# Reviewing a minibinder against DNA-deoxyinosine glycosylase

Target, DNA-deoxyinosine glycosylase from Spirochaetota: MIRSFPPIADSSSRILILGSMPGVMSLDKKEYYGNPANKFWKIMFAVFGAPGSDNYRDKLRLLKNNAVALWDVLESCEREGSLDSEIRNERPNDIGALVKKYPGIRCLLFNGKSVAKLFKKHHGADTLPGLEARILPSTSPAHAVSFEVKYAEWKRVIGECLGG

Starting binder, an 84-residue minibinder: SNGLTPEEREAQLKRQLEEASERLARIAKNPRQPRELRLFAIEFLQAIREVAAKGKNGFEQLERVYEIDTEALEQLERKVEAEQ

Predicted structure:
Amino acid sequence: MIRSFPPIADSSSRILILGSMPGVMSLDKKEYYGNPANKFWKIMFAVFGAPGSDNYRDKLRLLKNNAVALWDVLESCEREGSLDSEIRNERPNDIGALVKKYPGIRCLLFNGKSVAKLFKKHHGADTLPGLEARILPSTSPAHAVSFEVKYAEWKRVIGECLGG
Amino acid sequence: SNGLTPEEREAQLKRQLEEASERLARIAKNPRQPRELRLFAIEFLQAIREVAAKGKNGFEQLERVYEIDTEALEQLERKVEAEQ
């Protein structure tokens, strides 16, 4: 059995970004998006106009300073390898409780179509009325489009969420 | 485009991915390899398999996975080697 991380959120959070479940490198490092081929952090630093950093504390500070929260759809599951098709016995995180706890969160961003599908499976289409939900191109190496394509969409959507 | 047809480019990429997949599997299964390299190899293999499942619709994406993840692997190998 593997478990996802606690959410990174506080009372200033305005955007919640959701993944499905951390990969093996992220779990090993105990860091969100720890695979060096994942473009998540490169995109975040570029979107907010900051110098890139390999330091996880700097990564978390970037998000906090820009009102971005992180979590995953799944709290726990069984997975023998690293393939999403091997996920069994999944238990979802209570996303509704998090959004109620931090009512400044008005924008829900799915990091990939598969995350949105997983969310809908466990929470239904109308679970969080009044929130704007958007699907972004996955930052995962498995969604292998150029950095520029991913960056353009993430920048546009984050800008719209923050008042655009 | 230097003399390769689309069919020849696809065949070349398939050979490259097969060879890479065999190397990555050996890395992932070898407990004498550094843990970071073994875990990266597992995730690289996953990325290849997920895009390859798209068939011809995923060909361009497979080429990008190969290029991006090979570069990341080489950088990780240098980093791990410097730490040892």

The site on the target includes helical residues V24, M25, D28 and K29, and loop stretches N35 to A37, G81 to L83 and P141 to S146. The binder faces it with helices 2 and 3.

All structures and outcomes here are a structural model's predictions, plausible but untested by experiment. Each candidate mutates the parent sequence, meaning the best binder so far.

## 1. L39->Y and E50->P

Judged against the parent sequence, the L39->Y, E50->P candidate has a looser predicted hold on the target. In the parent, binder L39 rests against target V24 and D28, and binder E50 lies near the like-charged target D84. The candidate cannot be placed reliably. Proline removes that charge but may distort helix 2, while tyrosine may be too bulky; either could be responsible.

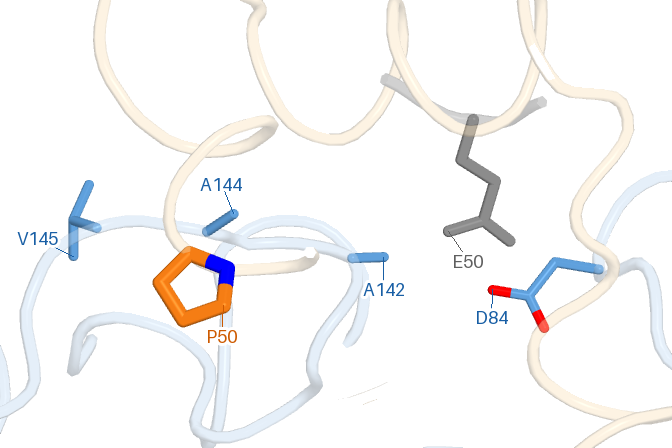
E50->P overlaid on the parent's pose near target D84, A142, A144 and V145, with the old side chain gray, the new one orange and target residues blue. Here and below, any dashes link polar atoms that lie close in one sampled model; a bond that most other predictions lack is treated as absent in the text.

## 2. E43->Q

Introducing E43->Q lowers the binder's predicted affinity. Binder E43, in helix 2, nestles against target V24, M25 and N35, hydrogen bonding to N35 and to the backbone of the other two. With glutamine, no dependable pose emerges. The shape is nearly unchanged, which suggests that the charged carboxylate matters, with both oxygens able to accept hydrogen bonds.

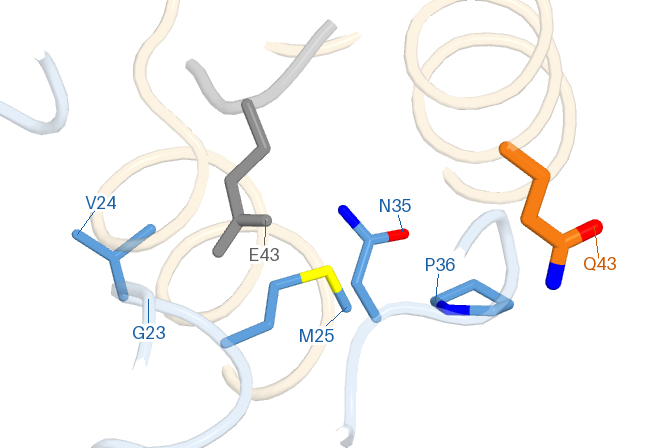
E43->Q overlaid on the parent's pose, with target G23, V24, M25, N35 and P36.

## 3. E43->A

If E43->A is applied, binding is expected to go down. Alanine suits a helix but cannot hydrogen bond through its side chain to target V24, M25 or N35, which probably explains why the model finds no settled placement.

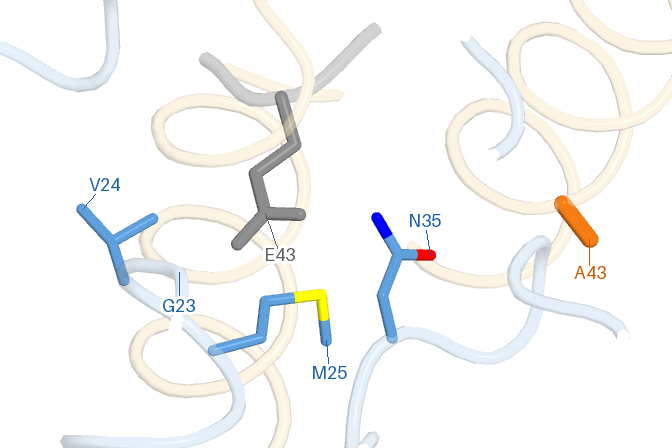
E43->A overlaid on the parent's pose, with target G23, V24, M25 and N35.

## 4. F40->Y and E43->K

Relative to the parent sequence, F40->Y with E43->K is predicted to bind worse. Binder F40, in helix 2, lies across target M25, N35, P36 and A37. Tyrosine adds a hydroxyl to that ring, while lysine turns position 43 from a hydrogen bond acceptor into a positive donor. The pose becomes uncertain, and since the charge reversal could suffice, tyrosine's own effect is unknown.

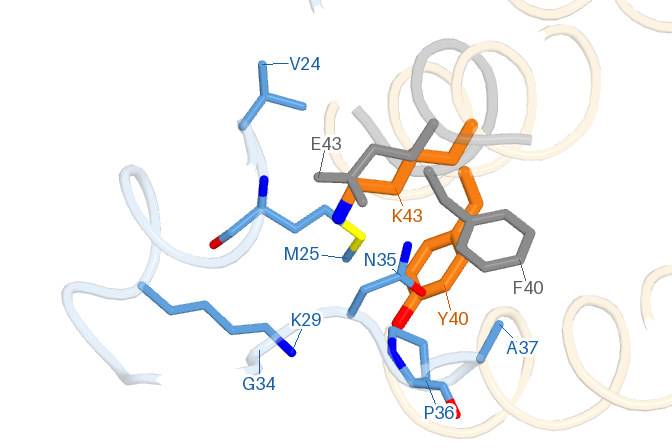
F40->Y and E43->K overlaid on the parent's pose, with target V24, M25, K29 and G34 to A37.

## 5. D69->V

Judged against the parent sequence, the D69->V candidate's modelled grip is looser. Binder D69, in helix 3, only grazes target A37 and P141. Valine yields no trustworthy pose, and so light a contact does not explain the loss. Its branching close to the backbone may sit poorly in this helix.

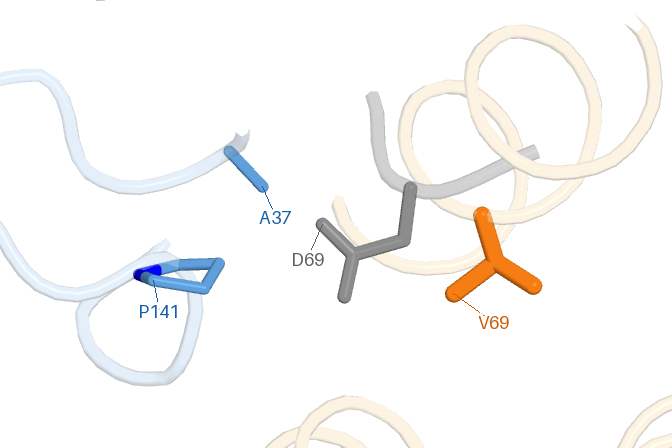
D69->V beside target A37 and P141.

## 6. E43->S

Introducing E43->S reduces the computed affinity and leaves the binder's placement unresolved. Serine can hydrogen bond, but it is neutral and probably too short to reach the target V24 and M25 backbone and N35 as glutamate does.

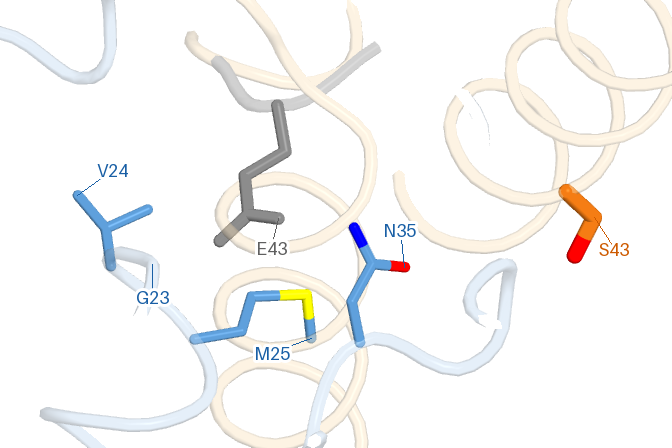
E43->S overlaid on the parent's pose, with target G23, V24, M25 and N35.

## 7. F40->M and Q46->T

If F40->M and Q46->T are applied, predicted binding goes down. Methionine replaces the flat ring covering target M25 and N35 to A37 with a flexible chain. Threonine shortens binder Q46, a helix 2 residue that leans on target S82 and L83 and hydrogen bonds to the S82 backbone. No convincing pose results, and either change could be the cause.

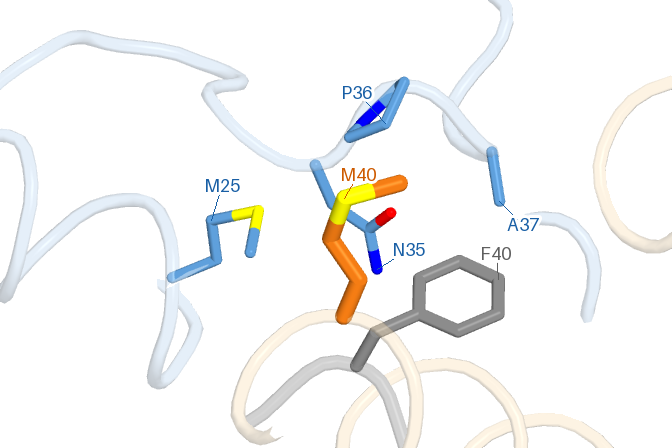
F40->M with target M25, N35, P36 and A37.

## 8. K54->Q and D69->Y

Relative to the parent sequence, K54->Q with D69->Y is predicted to bind better. Binder Y69 sits against target A37 and P141, which aspartate only skimmed. Binder position 54, in helix 2, goes from no lasting contact to brushing target A142. Meanwhile, binder F40 loses touch with target N35 and A37.

The ring's added packing is a plausible source of the gain, though the two mutations are not separated. Both carry forward.

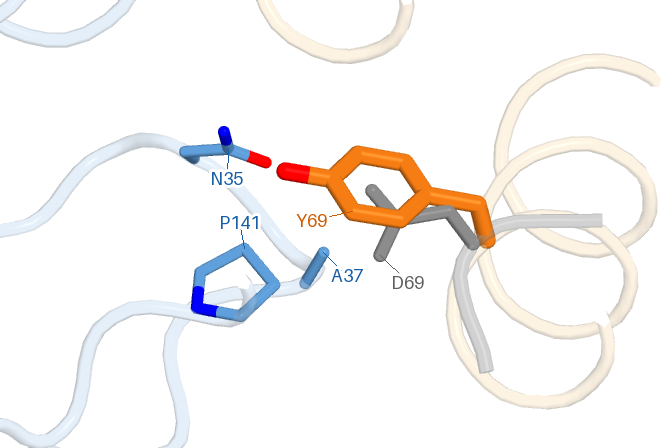
D69->Y with target N35, A37 and P141.

## 9. Q61->M

Judged against the parent sequence, the Q61->M candidate's predicted hold is neither firmer nor looser. Binder Q61, in helix 3, rests on target A144, whereas methionine hardly meets it. This contact seems to contribute little, and Q61 stays.

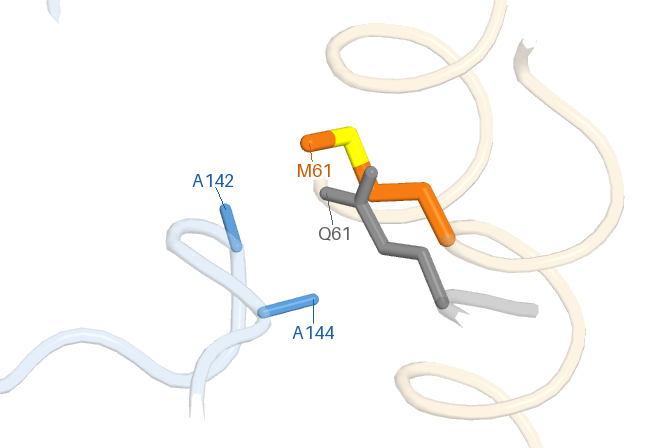
Q61->M near target A142 and A144.

## 10. Y69->N

Introducing Y69->N greatly raises the predicted affinity. Binder N69 trades the ring's packing on target A37 and P141 for a hydrogen bond to the P141 backbone. Binder F40 regains target N35 and A37, and binder V65 takes up contact with target A142 as binder V51 loosens from it.

Proline's backbone offers only a carbonyl oxygen, to which asparagine can donate a hydrogen bond while aspartate and valine cannot. Tyrosine made no such bond and may have crowded binder F40. N69 joins the parent sequence.

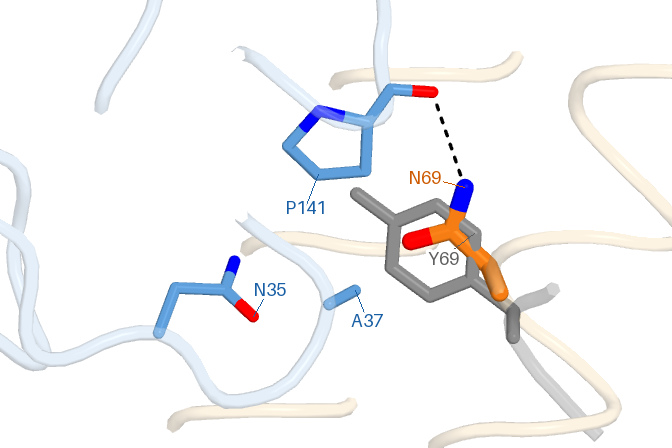
Y69->N with target N35, A37 and P141.

## 11. E36->A and F40->L

If E36->A and F40->L are applied, binding is expected to go down. Binder E36, in helix 2, contacts target M25 and K29 and forms a salt bridge with K29; alanine keeps only a faint touch on M25. Binder L40 retains target M25 and P36 but misses N35 and A37.

Binder L39 gains contact with target M25, yet binder N69 loses its bond to target P141. Several contacts weaken together, so neither mutation can be singled out.

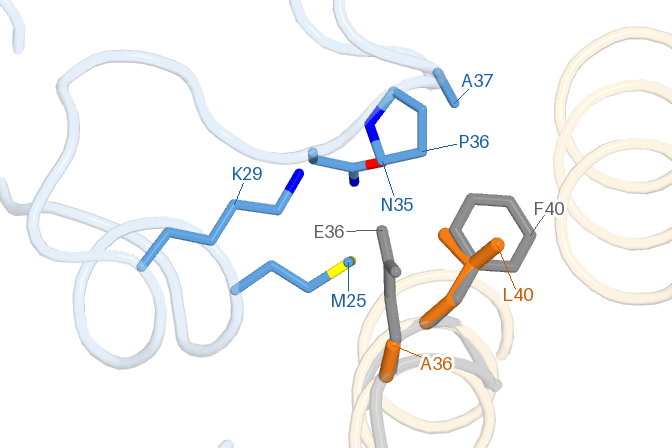
E36->A and F40->L with target M25, K29, N35, P36 and A37.

## 12. E43->L and A72->S

Relative to the parent sequence, E43->L with A72->S is predicted to bind far worse. In this parent, binder E43 hydrogen bonds to target N35 and the M25 backbone, and also touches V24 and S82. Leucine offers bulk without polar groups, while serine adds a hydroxyl where binder A72, in helix 3, meets target A37.

The model cannot settle on a pose. Earlier candidates make losing the glutamate the likelier cause, though serine may contribute.

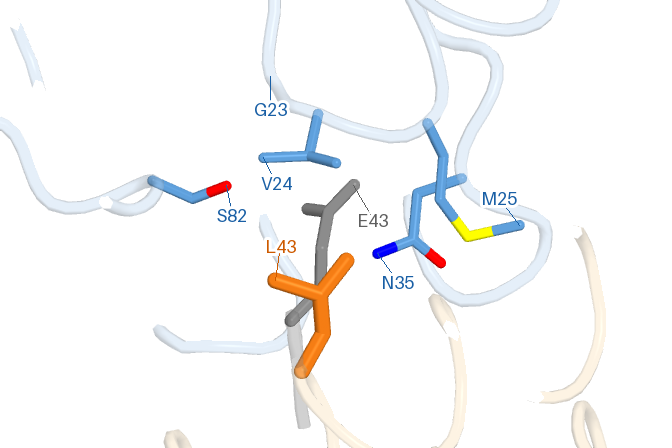
E43->L with target G23, V24, M25, N35 and S82.

## 13. N30->D, Q46->E and E50->K

Judged against the parent sequence, the N30->D, Q46->E, E50->K candidate has a firmer predicted hold. Binder loop position 30 has no stable target contact before or after. Binder E46 keeps glutamine's packing on target G81 to L83 and its bond to the S82 backbone, and binder K50 lies on target L83 as glutamate did.

These unchanged contacts do not explain the gain. Removing negative charge from position 50, which started near target D84, may help, as may a charged acceptor at 46. All three mutations carry forward.

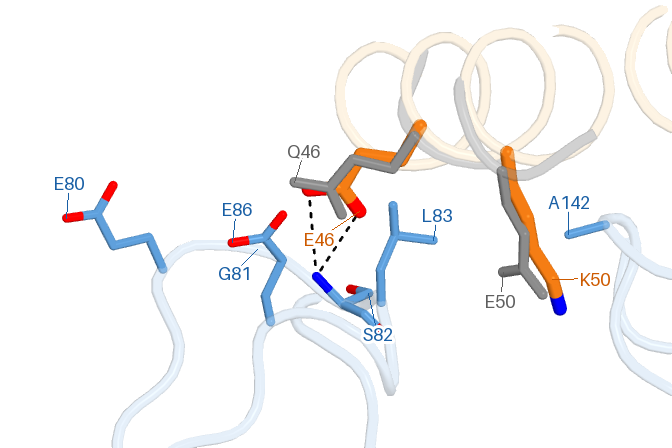
Q46->E and E50->K with target E80 to L83, E86 and A142.

## 14. E81->R

Introducing E81->R leaves the predicted affinity about where it was. Neither residue at this helix 3 position engages the target, which probably accounts for the indifference to charge. The binder keeps E81.

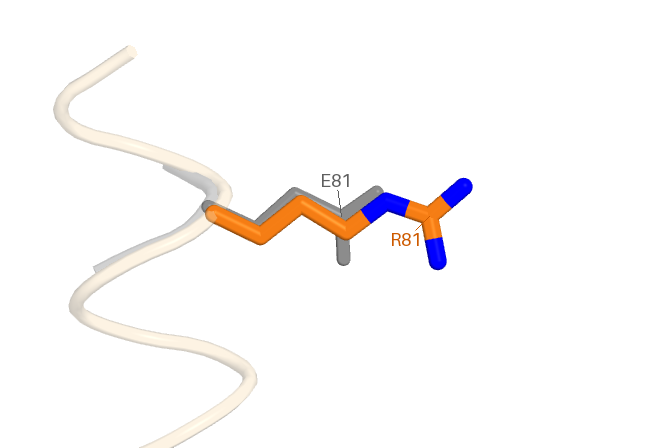
E81->R, with no target residue near enough to draw.

## 15. V51->L

If V51->L is applied, modelled binding goes down. Valine and leucine at this helix 2 position both just graze target A142, so the contacts leave the drop unexplained. The binder retains V51.

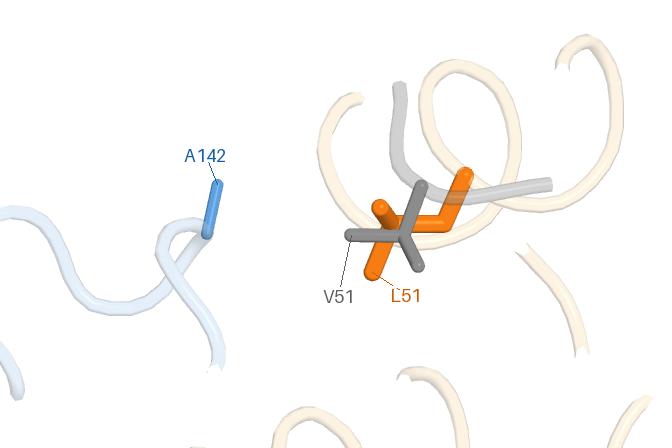
V51->L beside target A142.

## 16. E36->V, K50->Q and G58->V

Relative to the parent sequence, E36->V with K50->Q and G58->V is predicted to bind about the same. Binder V36 gives up the salt bridge to target K29 and only brushes M25. Binder Q50 still rests on target L83, and position 58, in helix 3, stays clear of the target. Binder E43 regains a hydrogen bond to the target V24 backbone.

Unless these effects offset each other, neither the salt bridge nor a positive charge at 50 is essential. That would point to F40->L in candidate 11. The parent sequence stands.

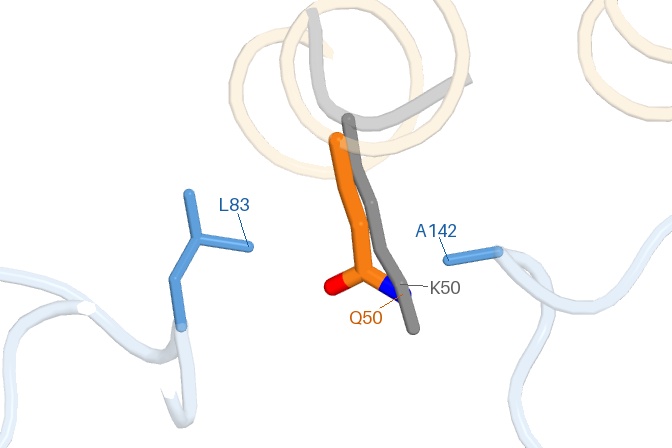
K50->Q with target L83 and A142.

## The best design and what the target wants

Candidate 13 is the best overall, predicted to bind far better than the start, with a well-defined modelled interface. Its net mutations are N30->D, Q46->E, E50->K, K54->Q and D69->N.

Final binder: SNGLTPEEREAQLKRQLEEASERLARIAKDPRQPRELRLFAIEFLEAIRKVAAQGKNGFEQLERVYEINTEALEQLERKVEAEQ

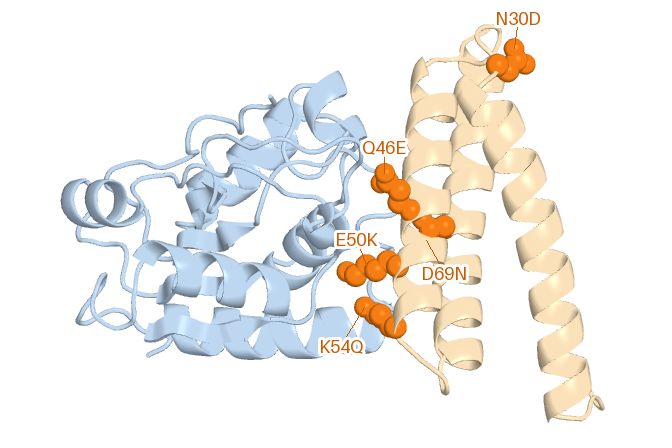
The final complex, with the target pale blue, the binder pale orange and side chains that differ from the start as orange spheres.

The predictions most clearly favor two polar anchors on the binder: glutamate at 43, accepting hydrogen bonds from target N35 and the M25 backbone, and asparagine at 69, bonding to the target P141 backbone. They also favor phenylalanine at binder 40 over target M25 and N35 to A37, although it was only ever replaced alongside other mutations.

At the target S82 loop, the favored binder has a long hydrogen bonding side chain at 46 and lysine, or perhaps glutamine, at 50. Binder R35 pairs with target D28, and binder L39, A47, R64, V65, I68 and A72 supply further packing, but none was tested alone. Binder positions 61 and 81, and possibly 36, look tolerant.

The predictions argue against replacing binder E43, even with glutamine, and against valine at 69 or leucine at 51. With less certainty, they discourage giving up the ring at 40 and placing proline in helix 2.